Fitting a minibinder to a Rieske protein

Arginine and lysine pose a double problem for a binder, because each carries a positive charge at the end of a greasy, flexible stalk. The site considered here, on a Rieske 2Fe-2S domain-containing protein from Bacillaceae, mixed both with small hydrophobic residues across strands and loops. A 93-residue helical minibinder had to accommodate that mixture. All structures and binding outcomes described here were computed, and none was measured in an assay.

Target sequence: MNEMGGKLMEKHVLCDKEKLEIGDKEIFQVGRISIVLIRTEDGFHAMRNVCPHQGGPLGKGALQGAALPSDVGEYCYDKKRDVLYCPWHHWDFDVKNGCSIRNPESVKVKTYKVSVEEESVVLYK

Starting binder sequence: GPVLPVGIQYRLERALAQEAIESASREEPEVPALPYARDDARELARLSDADILEIVSDGLDDFEFPGADVSGISERRFRRIARRFREVVRALQ

This is the structural model for those sequences.
Amino acid sequence: MNEMGGKLMEKHVLCDKEKLEIGDKEIFQVGRISIVLIRTEDGFHAMRNVCPHQGGPLGKGALQGAALPSDVGEYCYDKKRDVLYCPWHHWDFDVKNGCSIRNPESVKVKTYKVSVEEESVVLYK
Amino acid sequence: GPVLPVGIQYRLERALAQEAIESASREEPEVPALPYARDDARELARLSDADILEIVSDGLDDFEFPGADVSGISERRFRRIARRFREVVRALQ
């Protein structure tokens, strides 16, 4: 009734927000979809737990940050990008938007909206 | 309905969603033969029509199909895809 040209989103409670510390990730089954929930300094992010390359279990890979040195020359500061890499062939994906770091124009990993509601991490899909 | 292995679920969603888009120009849907083992065929045979429609819908939501108009896919199209999928699975057994 109130959606415009789209599917009605459903609310899924995943866990207590305290279950994950910054840098943690955990795999959840939401209906038929396996999802990895990731906590970074920026909050919570959710990605499909499947690498689009060959179907590898993306959520079993490492979560890593990247430091980007400044070009201004006075000093470097870290511009953290949180990336999750597939453990099979080491494809890297930005956790915020699902884009491949090496090939940003290639197939993306699906991401999902998450928010903290009443001390719980909630996913919408 | 049964929970499928992640890789199989992913490929099935992609294939069925793609067919939902492409079959608009065809009389009958073409559901490709997927690389299933016989044990996978048994689990796939347990999917209901509702399960299959959910898989198609999830695929349309979860994958990007550049240049495709996904808003015009009819319920009749979904039902024909579900029927064809069951035929393909039955042939694997």
């Amino acid at each position: 009734m109130n959606e415009m040209g789209g599917k009605l989103m459903e609310k899924h409670v995943l866990c207590d927000k305290e279950k994950l510390e910054i840098g943690d990730k955990e795999i959840f089954q939401v209906g038929r979809i396996s999802i990895v929930l990731i906590r970074t300094e920026d909050g919570f992010h959710a990605m499909r737990n499947v690498c689009p390359h060959q179907g590898g279990p993306l959520g079993k890979g490492a979560l890593q940050g990247a430091a980007l040195p400044s070009d201004v020359g006075e000093y470097c500061y870290d511009k953290k990008r949180d990336v999750l890499y597939c453990p099979w062939h080491h494809w890297d994906f930005d956790v915020k938007n699902g884009c491949s770091i090496r090939n940003p124009e290639s197939v993306k990993v699906k991401t999902y909206k998450v928010s903290v509601e009443e001390e719980s991490v909630v996913l919408y899909k | 309905g049964p929970v499928l292995p992640v890789g199989i679920q992913y490929r099935l969603e992609r294939a069925l969603a793609q067919e939902a888009i492409e079959s608009a120009s065809r009389e009958e849907p073409e559901v490709p033969a997927l690389p299933y083992a016989r044990d996978d065929a048994r689990e796939l045979a347990r999917l209901s029509d509702a399960d299959i429609l959910e898989i198609v819908s999830d695929g349309l939501d979860d994958f990007e199909f550049p240049g495709a108009d996904v808003s015009g896919i009819s319920e009749r199209r979904f039902r024909r895809i579900a029927r064809r999928f069951r035929e393909v699975v039955r042939a694997l057994q």

In the starting model, the binder's helix 1 laid V6 and Y10 against the target's V50, with Y10 also reaching P52, while binder E13 formed a salt bridge with target R48. Binder residues P2, Q9, D51, E54 and I55 gathered around target R32. Farther along helix 3, binder D58, D61, D62 and E64 paired with target K125, K7, R48 and K108, respectively. A script chose the mutations and applied each set to the best design so far, the incumbent.

1. The first variant carried V6P/S74D, and predicted affinity improved greatly. In helix 1, the new proline touched target S34, where valine had touched V50. Binder loop position 74 made no steady contact before or after, while D58 lost its salt bridge to target K125 and D62 its hydrogen bond to target Y112. Proline may have steadied the start of the helix, but neither mutation was tested alone. Both were carried forward.

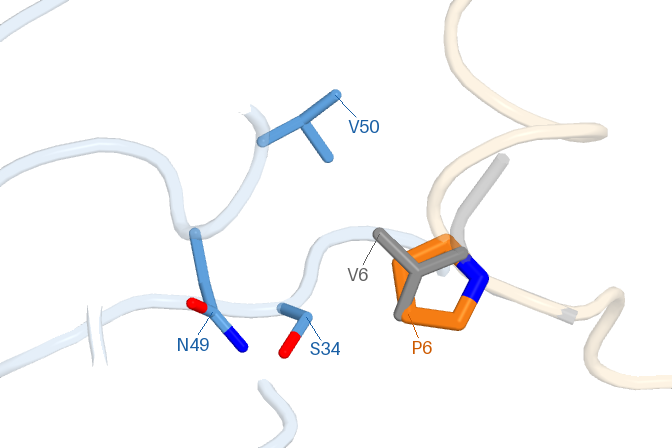
V6P beside target S34, N49 and V50, with the old side chain in gray, the new one in orange and target residues in blue. These views use one predicted model apiece and draw its polar contacts as dashes; the text counts only contacts that most of the models share.

2. Next came G1W, and modelled binding worsened sharply. The terminal glycine had only grazed target R32, and with tryptophan there the binder could not be placed reliably. So faint an original contact did not explain the loss, and glycine stayed.

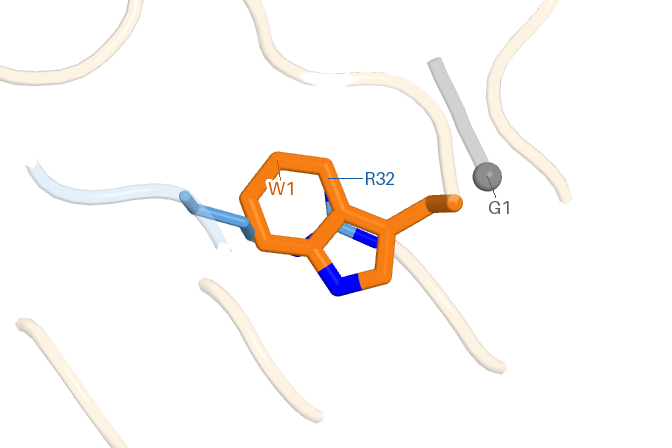
G1W near target R32, with the variant laid onto the earlier design's pose.

3. When P66Q entered the incumbent, predicted binding improved. Proline in helix 3 had made no lasting contact, whereas glutamine lay against target K108 and hydrogen-bonded to its backbone. Binder F65 also settled against target K108 and V109, and D58 against target I33, although D62 lost its salt bridge to target R48. Glutamine can donate hydrogen bonds that proline cannot, which plausibly helped seat this stretch on the target loop. The mutation was kept.

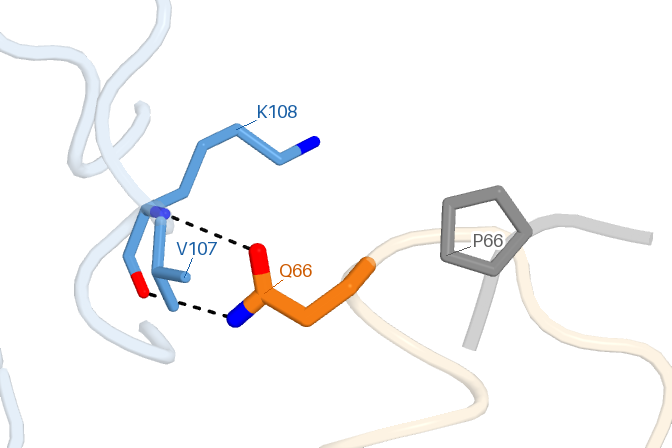
P66Q beside target V107 and K108, with the old binder laid onto the new pose.

4. With P2I/D40Y, computed affinity rose. At binder position 2, a backbone hydrogen bond to target R32 gave way to a glancing touch, while position 40, also in a loop, stayed off the interface. These contacts did not account for the gain, but both mutations joined the incumbent.

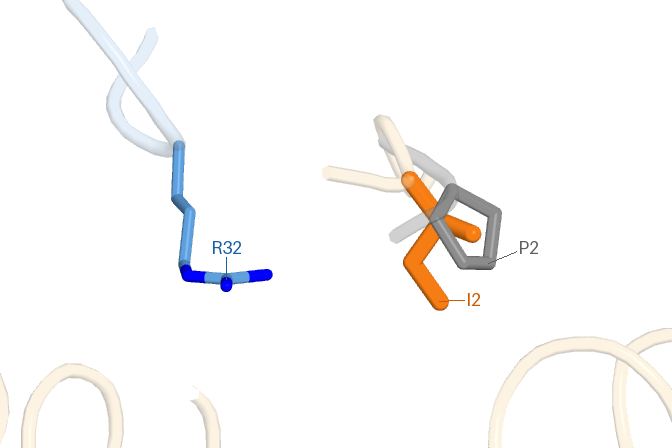
P2I beside target R32.

5. The next pair was I55L/D61E, both in helix 3, and predicted binding became much worse. Leucine lost isoleucine's contact with target R32, and position 61 still only brushed target K110. Binder D51 also let go of R32, while D58 engaged it and Q9 bonded to its backbone. The original arrangement around that arginine may have fitted better, and it was retained.

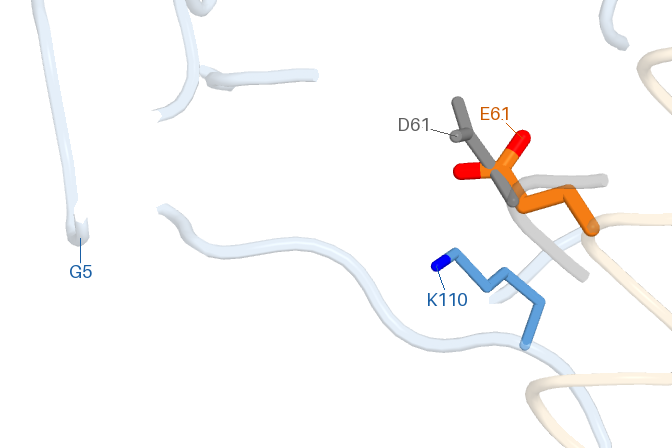
D61E with target G5 and K110.

6. Introducing Y10N/L53E greatly weakened modelled binding. Binder Y10 had spread across target R48, V50 and P52, while L53 in helix 3 had no steady partner. The variant found no dependable docking position and was dropped. Asparagine probably could not replace the ring's broad surface, though the new charge at 53 may also have disturbed the binder.

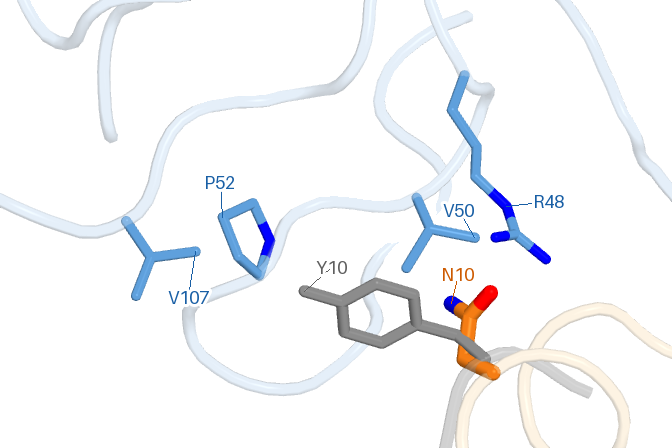
Y10N with target R48, V50, P52 and V107, the variant laid onto the earlier design's pose.

7. For Y10H/E54A, predicted affinity fell steeply. Histidine held on to target V50 but not R48 or P52, and alanine in helix 3 gave up the salt bridge to target R32. Binder D58 also left target I33. The smaller ring, the missing charge or both could have been responsible, and neither mutation was kept.

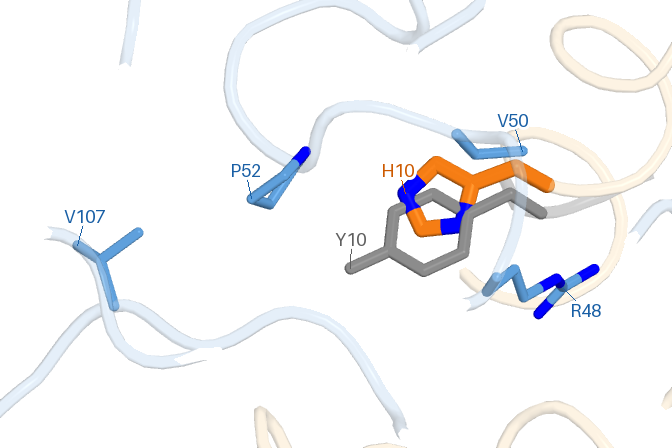
Y10H among target R48, V50, P52 and V107.

8. F65I/F78Q followed, and computed binding worsened. In the incumbent, F65 of helix 3 lay along target K108, V109, K110 and T111, with a backbone hydrogen bond to K108. Isoleucine reached only the lysines, the binder shifted, and D58 lost target I33. A branched side chain seemed a poor substitute for the flat ring, although F78Q, off the interface in helix 4, might have affected the fold. The incumbent stood.

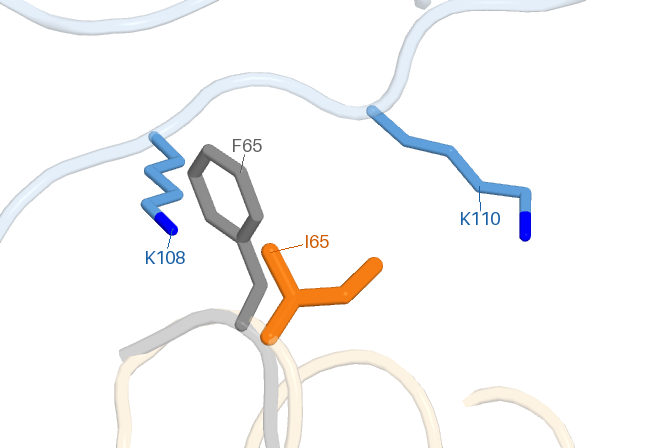
F65I beside target K108 and K110, with the old binder laid onto the new pose.

9. When D62W was placed in helix 3, predicted binding weakened. Aspartate had skimmed target K110, and tryptophan instead leaned on target V107. The added hydrophobic contact perhaps failed to repay the removal of a negative charge from a basic neighborhood, and aspartate stayed.

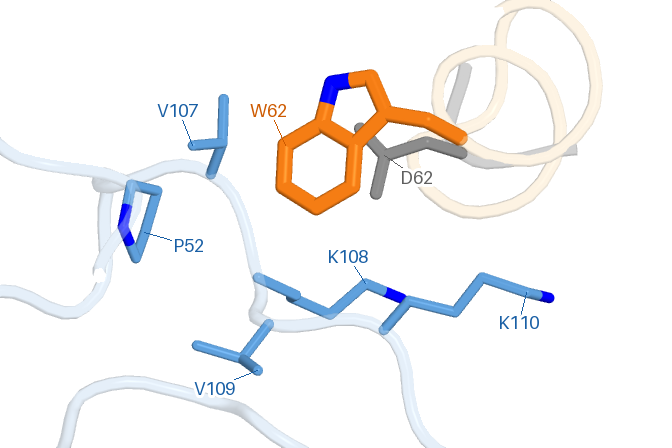
D62W with target P52 and V107 through K110.

10. The variant L60I/F65L had lower modelled affinity. Position 60 in helix 3 made no stable target contact in either form. Leucine at 65 kept target K108 and K110 but lost V109, T111 and the backbone hydrogen bond. The binder moved, with V3 meeting target Q29 and D58 leaving target I33. The resemblance to F65I suggested that hydrophobicity alone was insufficient here, and the pair was discarded.

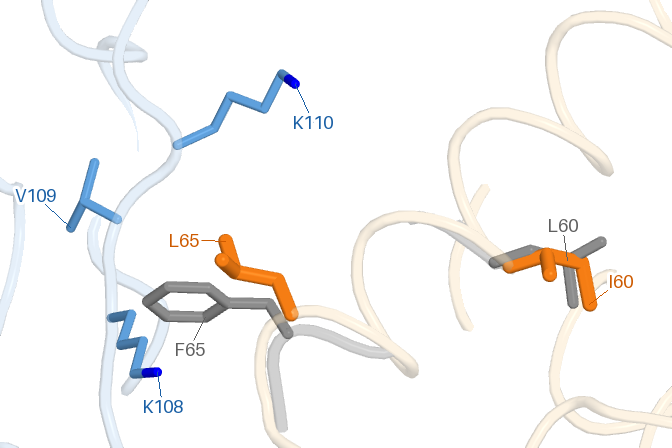
L60I/F65L with target K108, V109 and K110, the old binder laid onto the new pose.

11. The next mutation was I2M, and predicted binding declined. Both side chains made only marginal contact with target R32 from the binder's opening loop, so the interface offered no explanation. Isoleucine remained.

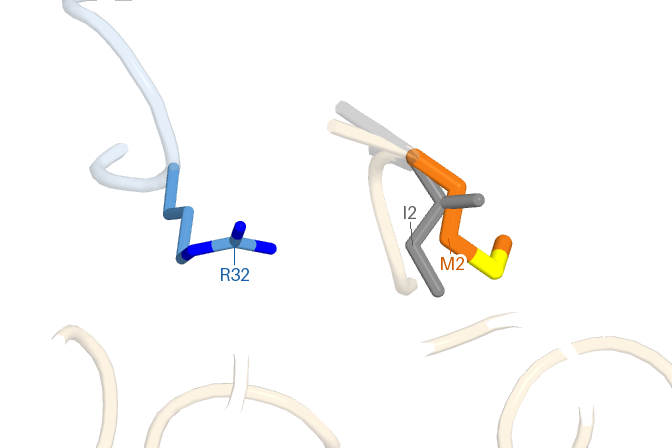
I2M near target R32.

12. Adding Q9R/I73Y to the incumbent weakened computed binding severely. Glutamine in helix 1 had rested against target R32, and arginine now put a positive charge next to it. Binder D51 lost R32 and P6 lost target S34, although D58 picked up R32 and binder R14 reached target V107. Loop position 73 stayed out of contact. Repulsion was a likely cause, though not an isolated one, and the variant was set aside.

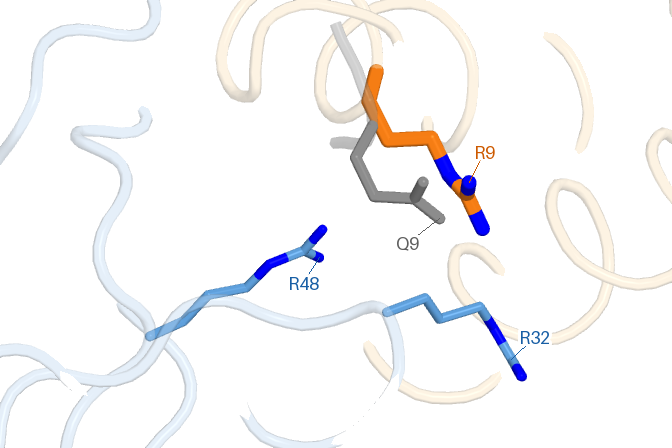
Q9R with target R32 and R48.

13. With F65D alone, predicted affinity dropped sharply. Aspartate formed a salt bridge to target K110 but surrendered the packing from K108 through T111 and the backbone hydrogen bond, while binder D58 lost target I33. This was the cleanest evidence for keeping F65: despite its lysines, the target loop appeared to favor a broad nonpolar surface over an opposite charge at this spot.

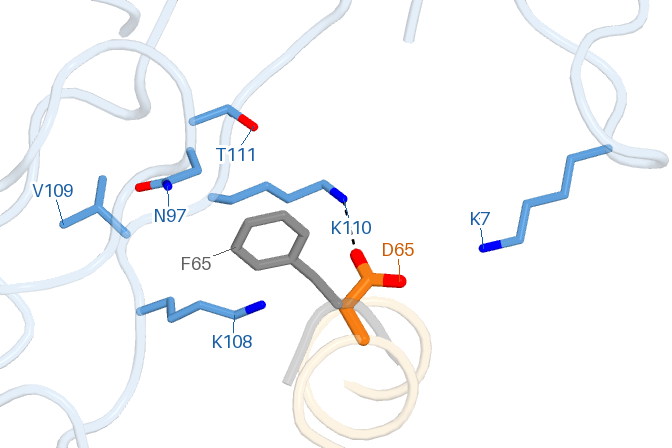
F65D with target K7, N97 and K108 through T111.

14. Then came F65Y/D74E, and modelled binding was far worse. Tyrosine still lay along target K108 through K110 and hydrogen-bonded to the backbone of target N97 and V109, but lost T111 and the bond to K108. Binder Q66 gained target V107, D58 lost target I33, and loop position 74 remained unengaged. The hydroxyl may have seated the ring less favorably, though D74E could not be excluded. Neither was adopted.

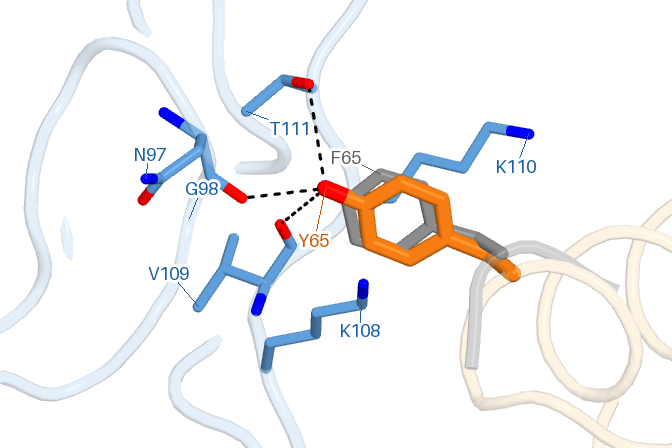
F65Y with target N97, G98 and K108 through T111.

15. When Y10F/E13R went into helix 1, predicted binding deteriorated greatly. The pair removed the hydroxyl from the ring covering target R48, V50 and P52, and reversed the charge that had paired with R48. No trustworthy bound arrangement emerged. Repulsion between the arginines was a reasonable suspect, leaving the hydroxyl's value unresolved, and the incumbent held.

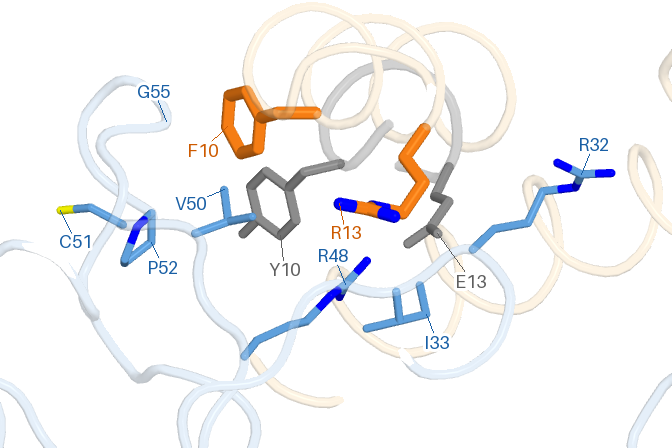
Y10F/E13R with target residues including R32, R48, V50 and P52.

16. For P6N/F65T, computed affinity was much lower. Proline had touched target S34 and phenylalanine had covered target K108 through T111, but the variant's placement was too uncertain to assign new contacts. Small polar residues may have loosened both patches, and the pair was rejected.

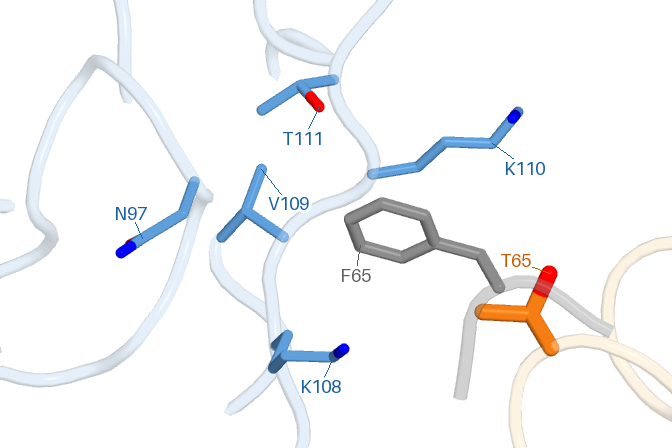
F65T with target N97 and K108 through T111, the variant laid onto the earlier design's pose.

17. E54L/D61E was tried in helix 3, and predicted binding worsened greatly. Leucine reduced the salt bridge with target R32 to a passing touch, while position 61 stayed at the fringe of target K110. The lost charge pair echoed E54A and offered a likely explanation, but D61E had also appeared in variant 5 and might have shared the blame. Neither was retained.

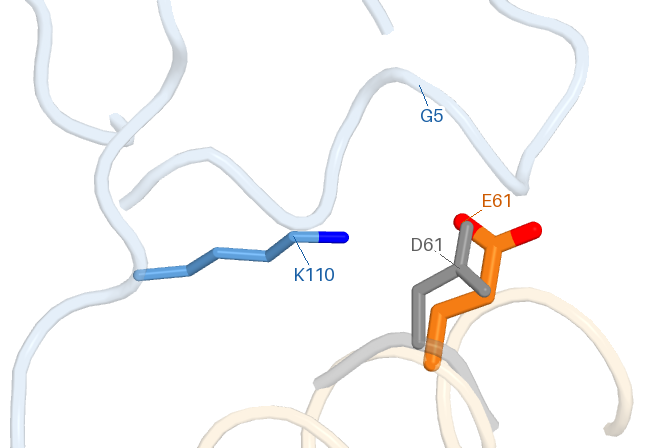
D61E near target G5 and K110.

18. Once E13M/L60Q was introduced, modelled binding was far weaker. Methionine could not reproduce glutamate's salt bridge to target R48, and the binder had no reliable placement. As with E13R, losing that acid may have been costly, although L60, which had no steady target contact, could have supported the fold. The incumbent was unchanged.

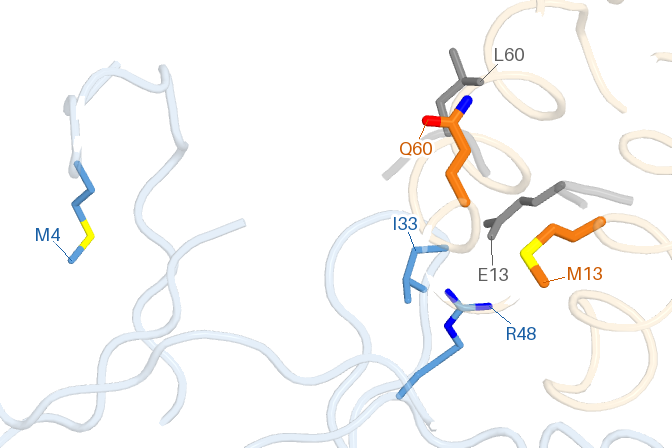
E13M/L60Q with target M4, I33 and R48.

The best design overall was variant 4, which carried P2I/V6P/D40Y/P66Q/S74D. It was predicted to bind far better than the start, with a confidently modelled interface.

Final binder sequence: GIVLPPGIQYRLERALAQEAIESASREEPEVPALPYARDYARELARLSDADILEIVSDGLDDFEFQGADVSGIDERRFRRIARRFREVVRALQ

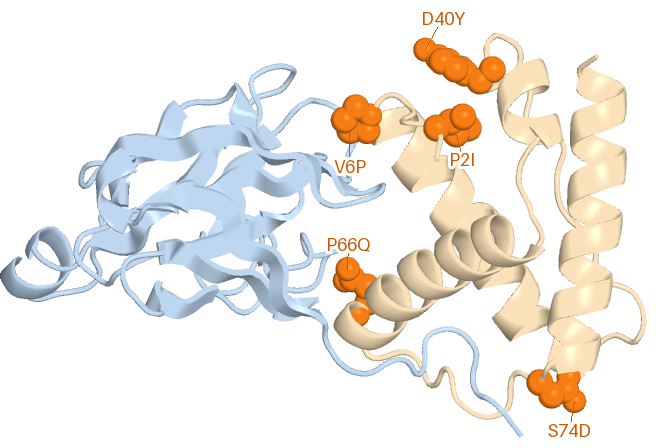
The whole final complex, with the target in pale blue, the binder in pale orange and side chains that differ from the start as orange spheres.

The predictions favored acids facing the target's arginines: binder E13 at R48, and D51 and E54 at R32, with neutral Q9 and I55 packed alongside. They also favored broad rings on the target's loops, with binder Y10 spanning V50, P52 and neighboring R48, and F65 covering K108 through T111. Binder Q66 added a hydrogen bond to the backbone of target K108, compact P6 met target S34, and acidic D58 touched target I33 and paired with K125 in the final model. Single mutations supported phenylalanine at 65 and glutamine at 66, whereas the case for Y10, E13 and E54 rested on paired changes.

The models disfavored variants that put positive charge beside target R32 or R48, removed the acids paired with them, shrank the ring at binder position 10 or placed tryptophan at 62. Every variant that replaced F65 also fared worse, even those that gained a salt bridge or hydrogen bonds in exchange.